A helical minibinder against a Flavobolic dehydrogenase domain

The starting design was a minibinder of 78 residues that laid two helices against its target, the aspartate/homoserine dehydrogenase NAD-binding domain-containing protein from Flavobacterium.

Target sequence: MNNRINIVLFGIGNVGSALINKVLKERKGLALDNKIDLRFPVITNSSVAFFEKEGVNFSWEANFIQFGIPFKMEDVVQYLHANNISNLIAVDASGDDSLPLDYTKLLKSGFNVVSVNKNATGLPASFKDEVKLAASVHGLEALFLGAPKDSRGEIVQKLFEALVEIAEKQKKIAA

Starting binder sequence: SEEEEEILDEIFLALFRIYDAIKDAMMAVKKEMEKLPPDSEEYKRLAEIYSELDDIKDIVKSLIIFVFKLWKEVERRR

Modelled complex:
């Protein structure tokens, strides 16, 4: 039985789009080899979100353009609760300078957090420790990934591996 | 200086905790509003409180960003 992990992706620029396409490409392999099912029920840019309860497919770019709607963070959390979508990871692949201030709220709402946002990774260690403490209190993960010299491909690979690792940990806890 | 960096870090973290508390208060207000008819007086009063908290949240966020920029500038010079 596959362990479904639901990803809210903030940022569909070069890193975010490559992550979506990699996850979609690897879906069958993850199901067969790892019993893991990674889905993106929400993908966003800075102002617009596309919501799809069963997760995006290879038409996601066209669907985002055609069906994306303005959103606030509260809309994302409400959507997930209303549709009973659980096992959550918030991926911050944006360049937003204020989104990292919301990481503790996301953790309190049941999201694991994985960030490659340079405005988060460059914050003081005390802030990152505060976020990681919040994650620990809620039995969740908070990961800050990426080095300044990493290529897009290296960042996407680190993100993908982190998602699989969280999914494997979730699978073991449920077992 | 190193002392200046530490002070800015302490201010940043304090402001972040205030920001987080404001968001908790806003969530609590919104949950109560969801129980009420949108045209009720109770709903309208809570909506005003929510709006005021949102304004304060934005002010605190702006200050956090300002303090962070100062912290980065001090760190870079070190």
């Amino acid at each position: 039985m596959n362990n479904r992990i639901n990803i809210v992706l903030f940022g569909i620029g070069n890193v975010g789009s490559a992550l979506i396409n990699k996850v979609l490409k690897e879906r069958k392999g993850l199901a067969l080899d790892n019993k893991i099912d990674l889905r993106f029920p929400v993908i966003t840019n800075s102002s617009v979100a596309f919501f799809e309860k069963e997760g995006v497919n290879f038409s996601w770019e066209a669907n985002f353009i055609q069906f994306g709607i303005p959103f606030k963070m509260e809309d994302v959390v409400q959507y997930l609760h209303a549709n009973n979508i659980s096992n959550l990871i918030a991926v911050d692949a944006s360049g937003d300078d204020s989104l990292p201030l919301d990481y503790t709220k996301l953790l309190k709402s049941g999201f694991n957090v994985v960030s490659v946002n340079k405005n988060a990774t460059g914050l003081p260690a005390s802030f990152k420790d505060e976020v990681k403490l919040a994650a620990s209190v809620h039995g969740l993960e908070a990961l800050f990934l990426g080095a300044p010299k990493d290529s897009r491909g290296e960042i996407v690979q680190k993100l993908f591996e982190a998602l699989v690792e969280i999914a494997e940990k979730q699978k073991k806890i449920a077992a | 200086s190193e002392e200046e960096e530490e002070i800015l870090d302490e201010i940043f973290l304090a402001l972040f905790r205030i920001y987080d508390a404001i968001k908790d208060a806003m969530m609590a207000v919104k949950k109560e509003m969801e129980k009420l008819p949108p045209d009720s007086e109770e709903y309208k009063r809570l909506a005003e409180i929510y709006s005021e908290l949102d304004d304060i949240k934005d002010i605190v966020k702006s200050l956090i960003i300002f303090v962070f920029k100062l912290w980065k500038e001090v760190e870079r010079r070190r």

The structures were modeled, and every effect on binding is a prediction drawn from them rather than a measurement.

On the binder's first helix, F12, F16 and Y19 covered a hydrophobic patch formed by target L101, L123, P124 and F127. Around it, binder R17 paired with target E130, binder K23 with target D102, and binder D20 and D24 with target K108. The second helix rested K61, I64, F68 and W71 on a strip running from target S98 to P124.

Step 1 made the binder substitutions L13->I and M27->E, and predicted affinity was higher. I13 lay against target E130, just as the leucine had. M27 had only grazed target K105, whereas E27 formed a salt bridge with it. That charge pair was a plausible source of the gain, though the two changes were not separated. Both were carried forward.

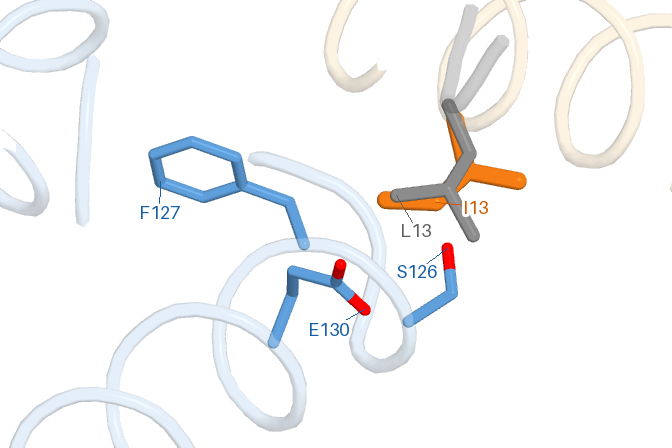
L13->I near target S126, F127 and E130, with the old side chain in gray, the new one in orange and target residues in blue. Only one of the repeated predictions is pictured each time, with dashes for its possible hydrogen bonds; the description keeps to bonds found in a majority of the models.

Step 2 combined F16->K, D20->N and K72->L, and computed binding went down sharply. Binder F16 had touched target L101, T104, F127 and E130, while D20 had bonded to target T104 and K108. Binder K72 had no stable partner. The variant could not be placed reliably, so its contacts were unknown, but putting a charge on the hydrophobic patch while removing an acid from a salt bridge probably cost it.

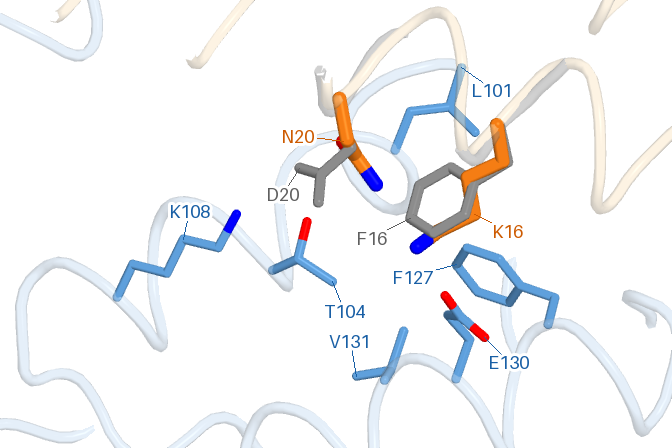
F16->K and D20->N, overlaid on the earlier design's pose, with target residues including L101, T104, K108 and F127.

With D9->E and K23->L, the design in step 3 was predicted to bind far better. The longer E9 kept the hydrogen bond to target S126 and also leaned on target P124. L23 gave up the lysine's salt bridge to target D102 and its hydrogen bond to the backbone of target L101, settling against target K105 instead. A lysine has a long hydrocarbon stem, which may make it a good neighbor for leucine. Both substitutions joined the best design so far.

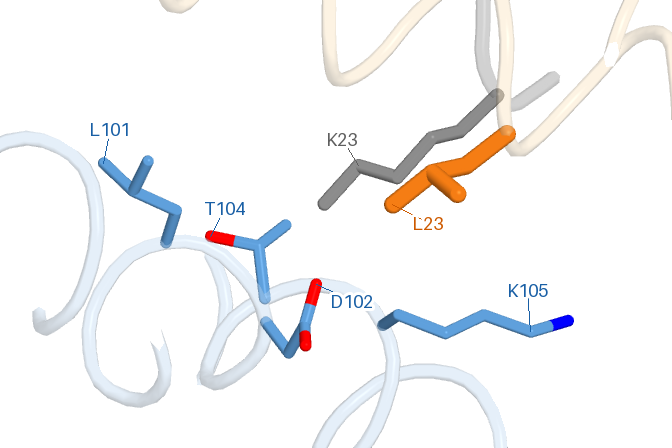
K23->L with target L101, D102, T104 and K105.

Step 4 introduced F12->V, F16->K, L23->R and E27->Q, and the predicted effect was strongly negative. The small V12 lost the ring's contacts with target L123, P124 and F127. K16 still reached target L101 and F127 and made hydrogen bonds, and R23 paired with target D102, but binder D20 lost its bridge to target K108. Position 27 only brushed target K105 before and after. The new polar bonds apparently could not repay the loss of aromatic packing.

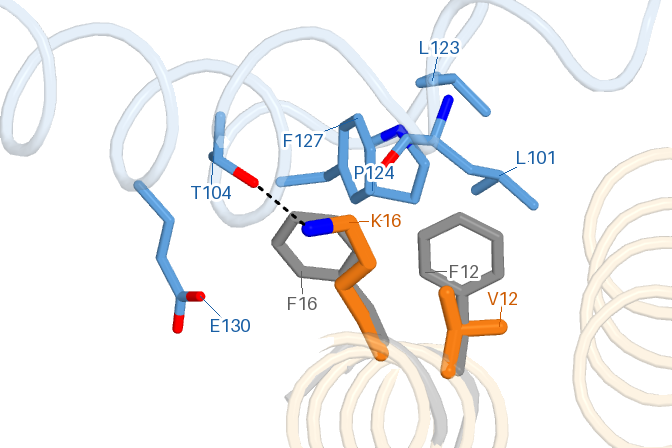
F16->K and F12->V among target residues including L101, L123, P124 and F127.

In step 5, I13->N and F16->S were predicted to destabilize the complex greatly. I13 had rested on target S126 and F127, and F16 on target L101 and F127. No dependable pose emerged for the variant. Small polar side chains would presumably leave that hydrophobic surface poorly covered.

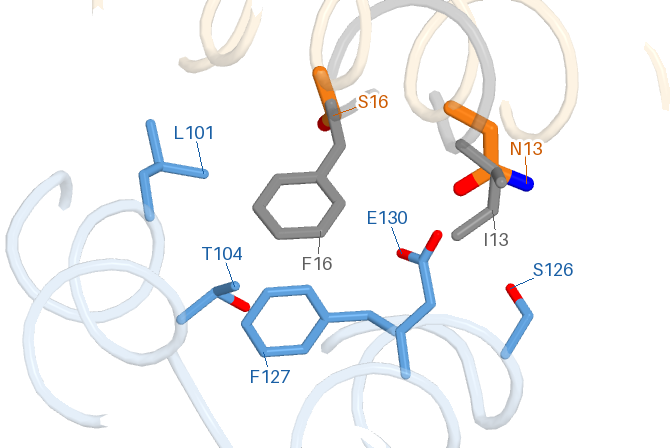
F16->S and I13->N with target L101, T104, S126, F127 and E130.

Step 6 paired F12->Y with I65->V, and predicted affinity was much lower. Y12 kept target L123 and F127 but lost P124. On the second helix, I65 had sat against target D97, while the shorter V65 hardly reached D97 or its neighbor S98. Packing seemed to loosen on both helices at once, although these modest changes only partly explained so large a drop.

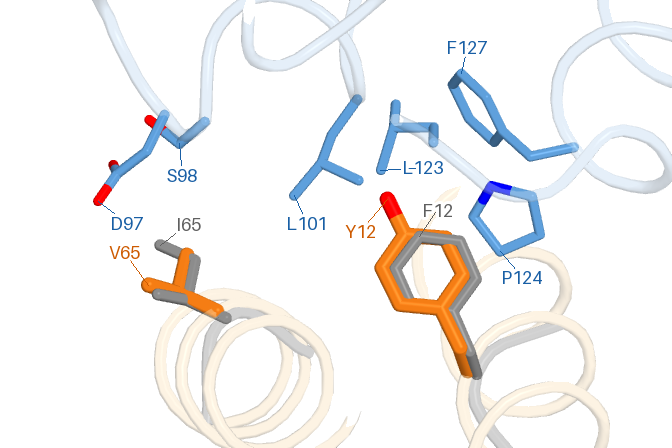
F12->Y and I65->V with target D97, S98, L101, L123, P124 and F127.

Step 7 brought F16->K, L23->K and E27->Q, a combination predicted to bind far worse. K16 lay on target L101 and F127 and hydrogen-bonded to target T104. K23 paired with target D102, and Q27 bonded to target K105. As in step 4, the bridge from binder D20 to target K108 disappeared. Here F12 was intact, which pointed suspicion toward lysine at position 16, where shielding a charge from water would be costly. The changes at 23 and 27 may have contributed too.

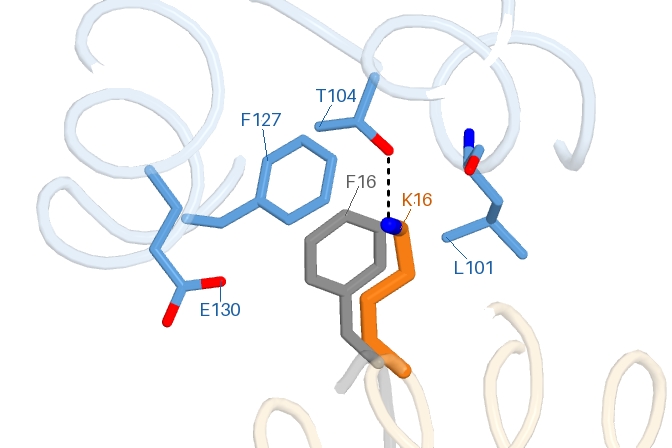
F16->K with target L101, T104, F127 and E130.

For F16->A and Y19->D in step 8, computed binding went down steeply. Both rings had touched target L101, with F16 also meeting target F127 and Y19 hydrogen-bonding to target D102. The variant's placement was uncertain. Alanine would cover little of the patch, and aspartate would probably be repelled by target D102.

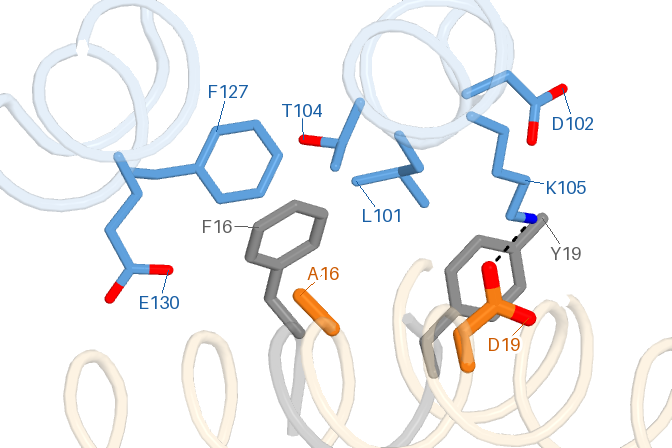
F16->A and Y19->D with target residues including L101, D102 and F127.

Step 9, still building on the design from step 3, made K30->R, Y50->H and K69->H. The predicted effect was positive. None of the old side chains had held the target firmly. Now R30 formed a salt bridge with target E74 and a hydrogen bond with target Q78, H50 bonded to target E74, and H69 to target D97. Offering hydrogen-bond donors to these outlying acids seemed to widen the interface, and all three substitutions were kept.

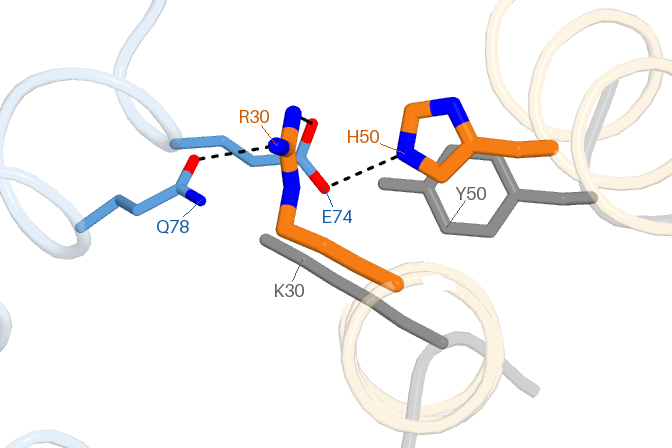
K30->R and Y50->H with target E74 and Q78.

Step 10 combined F12->Y, I65->V, W71->F and E75->A, which together were predicted to stabilize the complex. Y12 touched target L101 in place of L123 while keeping P124 and F127, and V65 retained target D97 and S98. The smaller F71 held target P124 but released L123, and position 75 stayed out of contact. Binder F68 gained target D97 and N119, and binder K72 reached target G122.

The same substitutions at 12 and 65 had fared badly in step 6. Perhaps trimming the tryptophan let the second helix settle differently, or perhaps the additions from step 9 supported it. All four entered the best design so far.

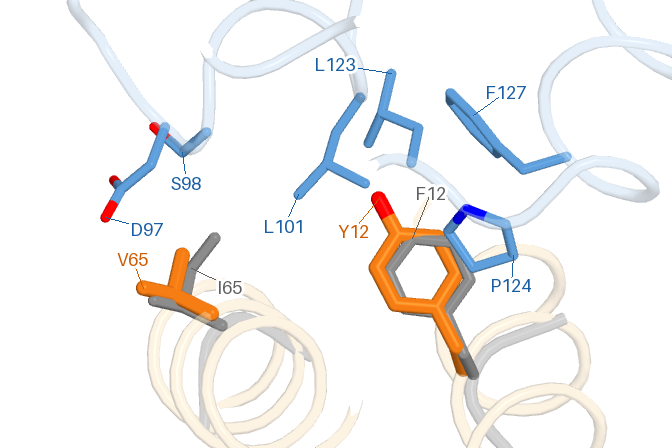
F12->Y and I65->V beside target D97, S98, L101, L123, P124 and F127.

After K31->N and L63->A in step 11, predicted affinity was essentially unchanged. Neither binder position had a lasting contact with the target before or after, which likely explained the indifference. These substitutions were not adopted.

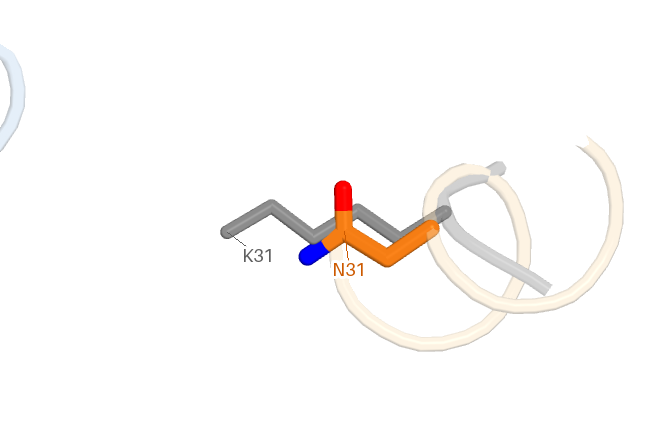
K31->N, with no target residue near enough to be drawn.

Step 12 tried E9->D and K61->F, with a strongly negative predicted effect. E9 had touched target P124 and bonded to both the side chain and backbone of target S126, while K61 had rested on target S98. The variant found no reliable pose. A shorter acid might have reached less well, and a bulky ring might have suited the polar site poorly. Since the starting design had docked with D9, that substitution alone was not an obvious explanation.

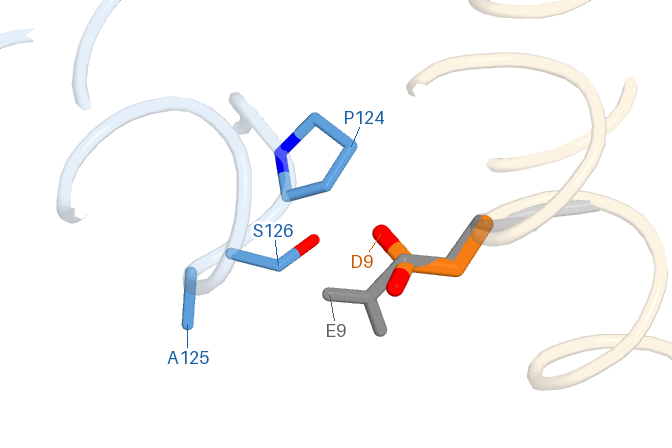
E9->D, overlaid on the earlier design's pose, with target P124, A125 and S126.

In step 13, Y12->F, Y19->F, V65->A and K72->E gave a design predicted to bind much worse. F12 returned from target L101 to L123. F19 kept target L101 but lacked the hydroxyl that had bonded to target D102. Binder A65 and E72 lost touch with the target, F68 traded target D97 and N119 for P124, and H69 lost its bond to target D97. The pattern suggested a weakened grip by the second helix, without singling out a substitution.

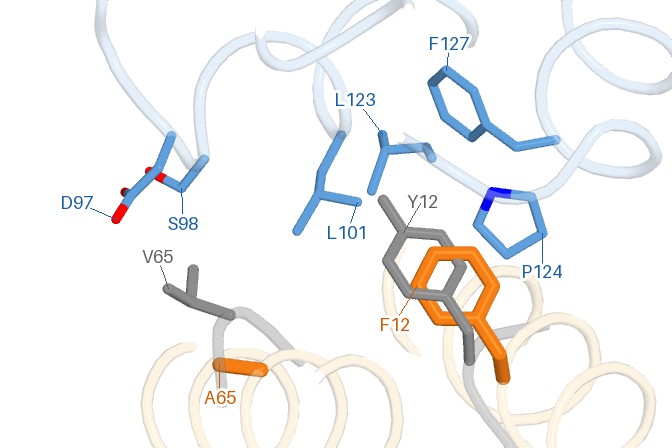
Y12->F and V65->A with target D97, S98, L101, L123, P124 and F127.

Step 14 made Y19->K and V65->Y, and predicted affinity was far lower. Y19 had combined packing against target L101 with a bond to target D102, and V65 had fitted against target D97 and S98. Without a trustworthy pose, the cause remained a guess: lysine may have been a poor replacement for the ring, and tyrosine too large for position 65.

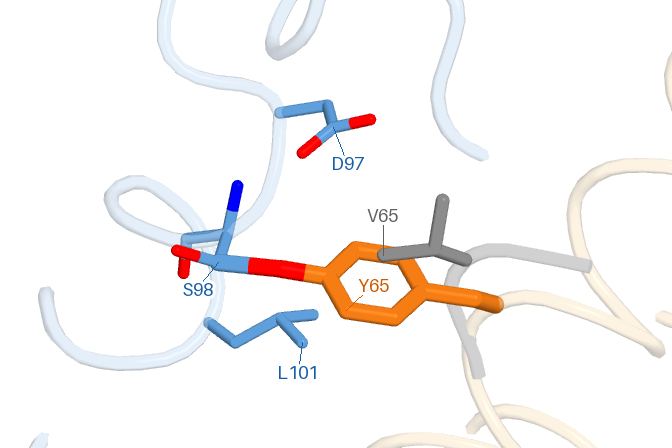
V65->Y with target D97, S98 and L101.

The substitutions of step 15, Y19->F, D54->E and F68->V, were predicted to destabilize the complex severely. Binder D54 had formed a salt bridge with the target's K72, and F68 had spanned target D97, N119, G122 and L123. Again the binder's position was unresolved. Valine could hardly cover the same span, F19 could not hydrogen-bond to target D102, and the longer acid may have disturbed its pairing.

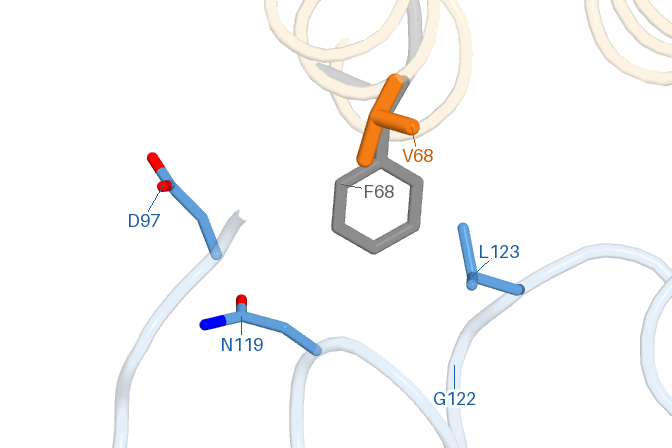
F68->V with target D97, N119, G122 and L123.

Step 16 introduced K61->R and K72->M, and computed binding went down. R61 kept the lysine's contact with target S98, added hydrogen bonds to it and formed a salt bridge with target D102. M72 touched target G122 as before. The contacts did not explain the decline, and neither substitution was kept.

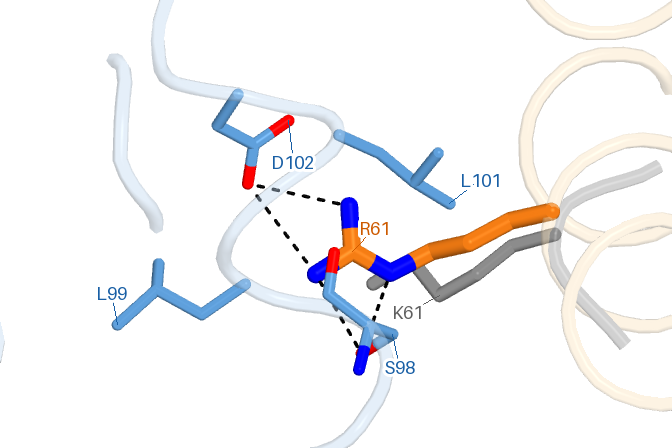
K61->R with target S98, L99, L101 and D102.

The best design overall was the one from step 10, predicted to bind far better than the start. It carried D9->E, F12->Y, L13->I, K23->L, M27->E, K30->R, Y50->H, I65->V, K69->H, W71->F and E75->A. Its interface was modeled with confidence, although the R30 contacts seen in step 9 were no longer part of it.

Final binder sequence: SEEEEEILEEIYIALFRIYDAILDAMEAVRKEMEKLPPDSEEYKRLAEIHSELDDIKDIVKSLIVFVFHLFKEVARRR

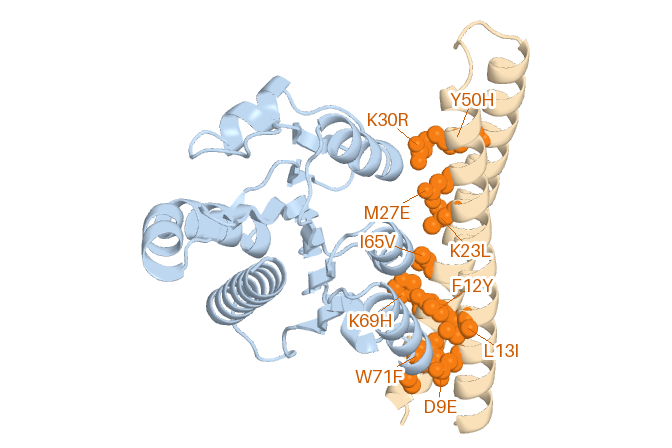
The whole final complex, with the target in pale blue, the binder in pale orange and side chains that differ from the start as orange spheres.

So what did this target want? The predictions favored aromatic side chains at binder positions 12, 16 and 19 over target L101, P124 and F127, with a hydroxyl at 19 for target D102 and aliphatic support at 13 and 23. On the second helix, they favored phenylalanine at 68 and 71 along target G122 to P124, and a compact branched residue at 65. Around that core, they favored complementary polar groups: binder E9 for target S126, R17 for target E130, acids at 20, 24 and 27 for target K108 and K105, D54 for target K72, and histidines at 50 and 69 for target E74 and D97.

The predictions went against designs that put a small or charged residue at binder position 16, replaced Y19, shrank 12 or 68 to valine, or made 65 very small or very large. Because the substitutions came in groups, these preferences were inferences, and they could depend on the surrounding sequence. Extra polar bonds did not rescue predicted binding in designs that gave up the ring at position 16.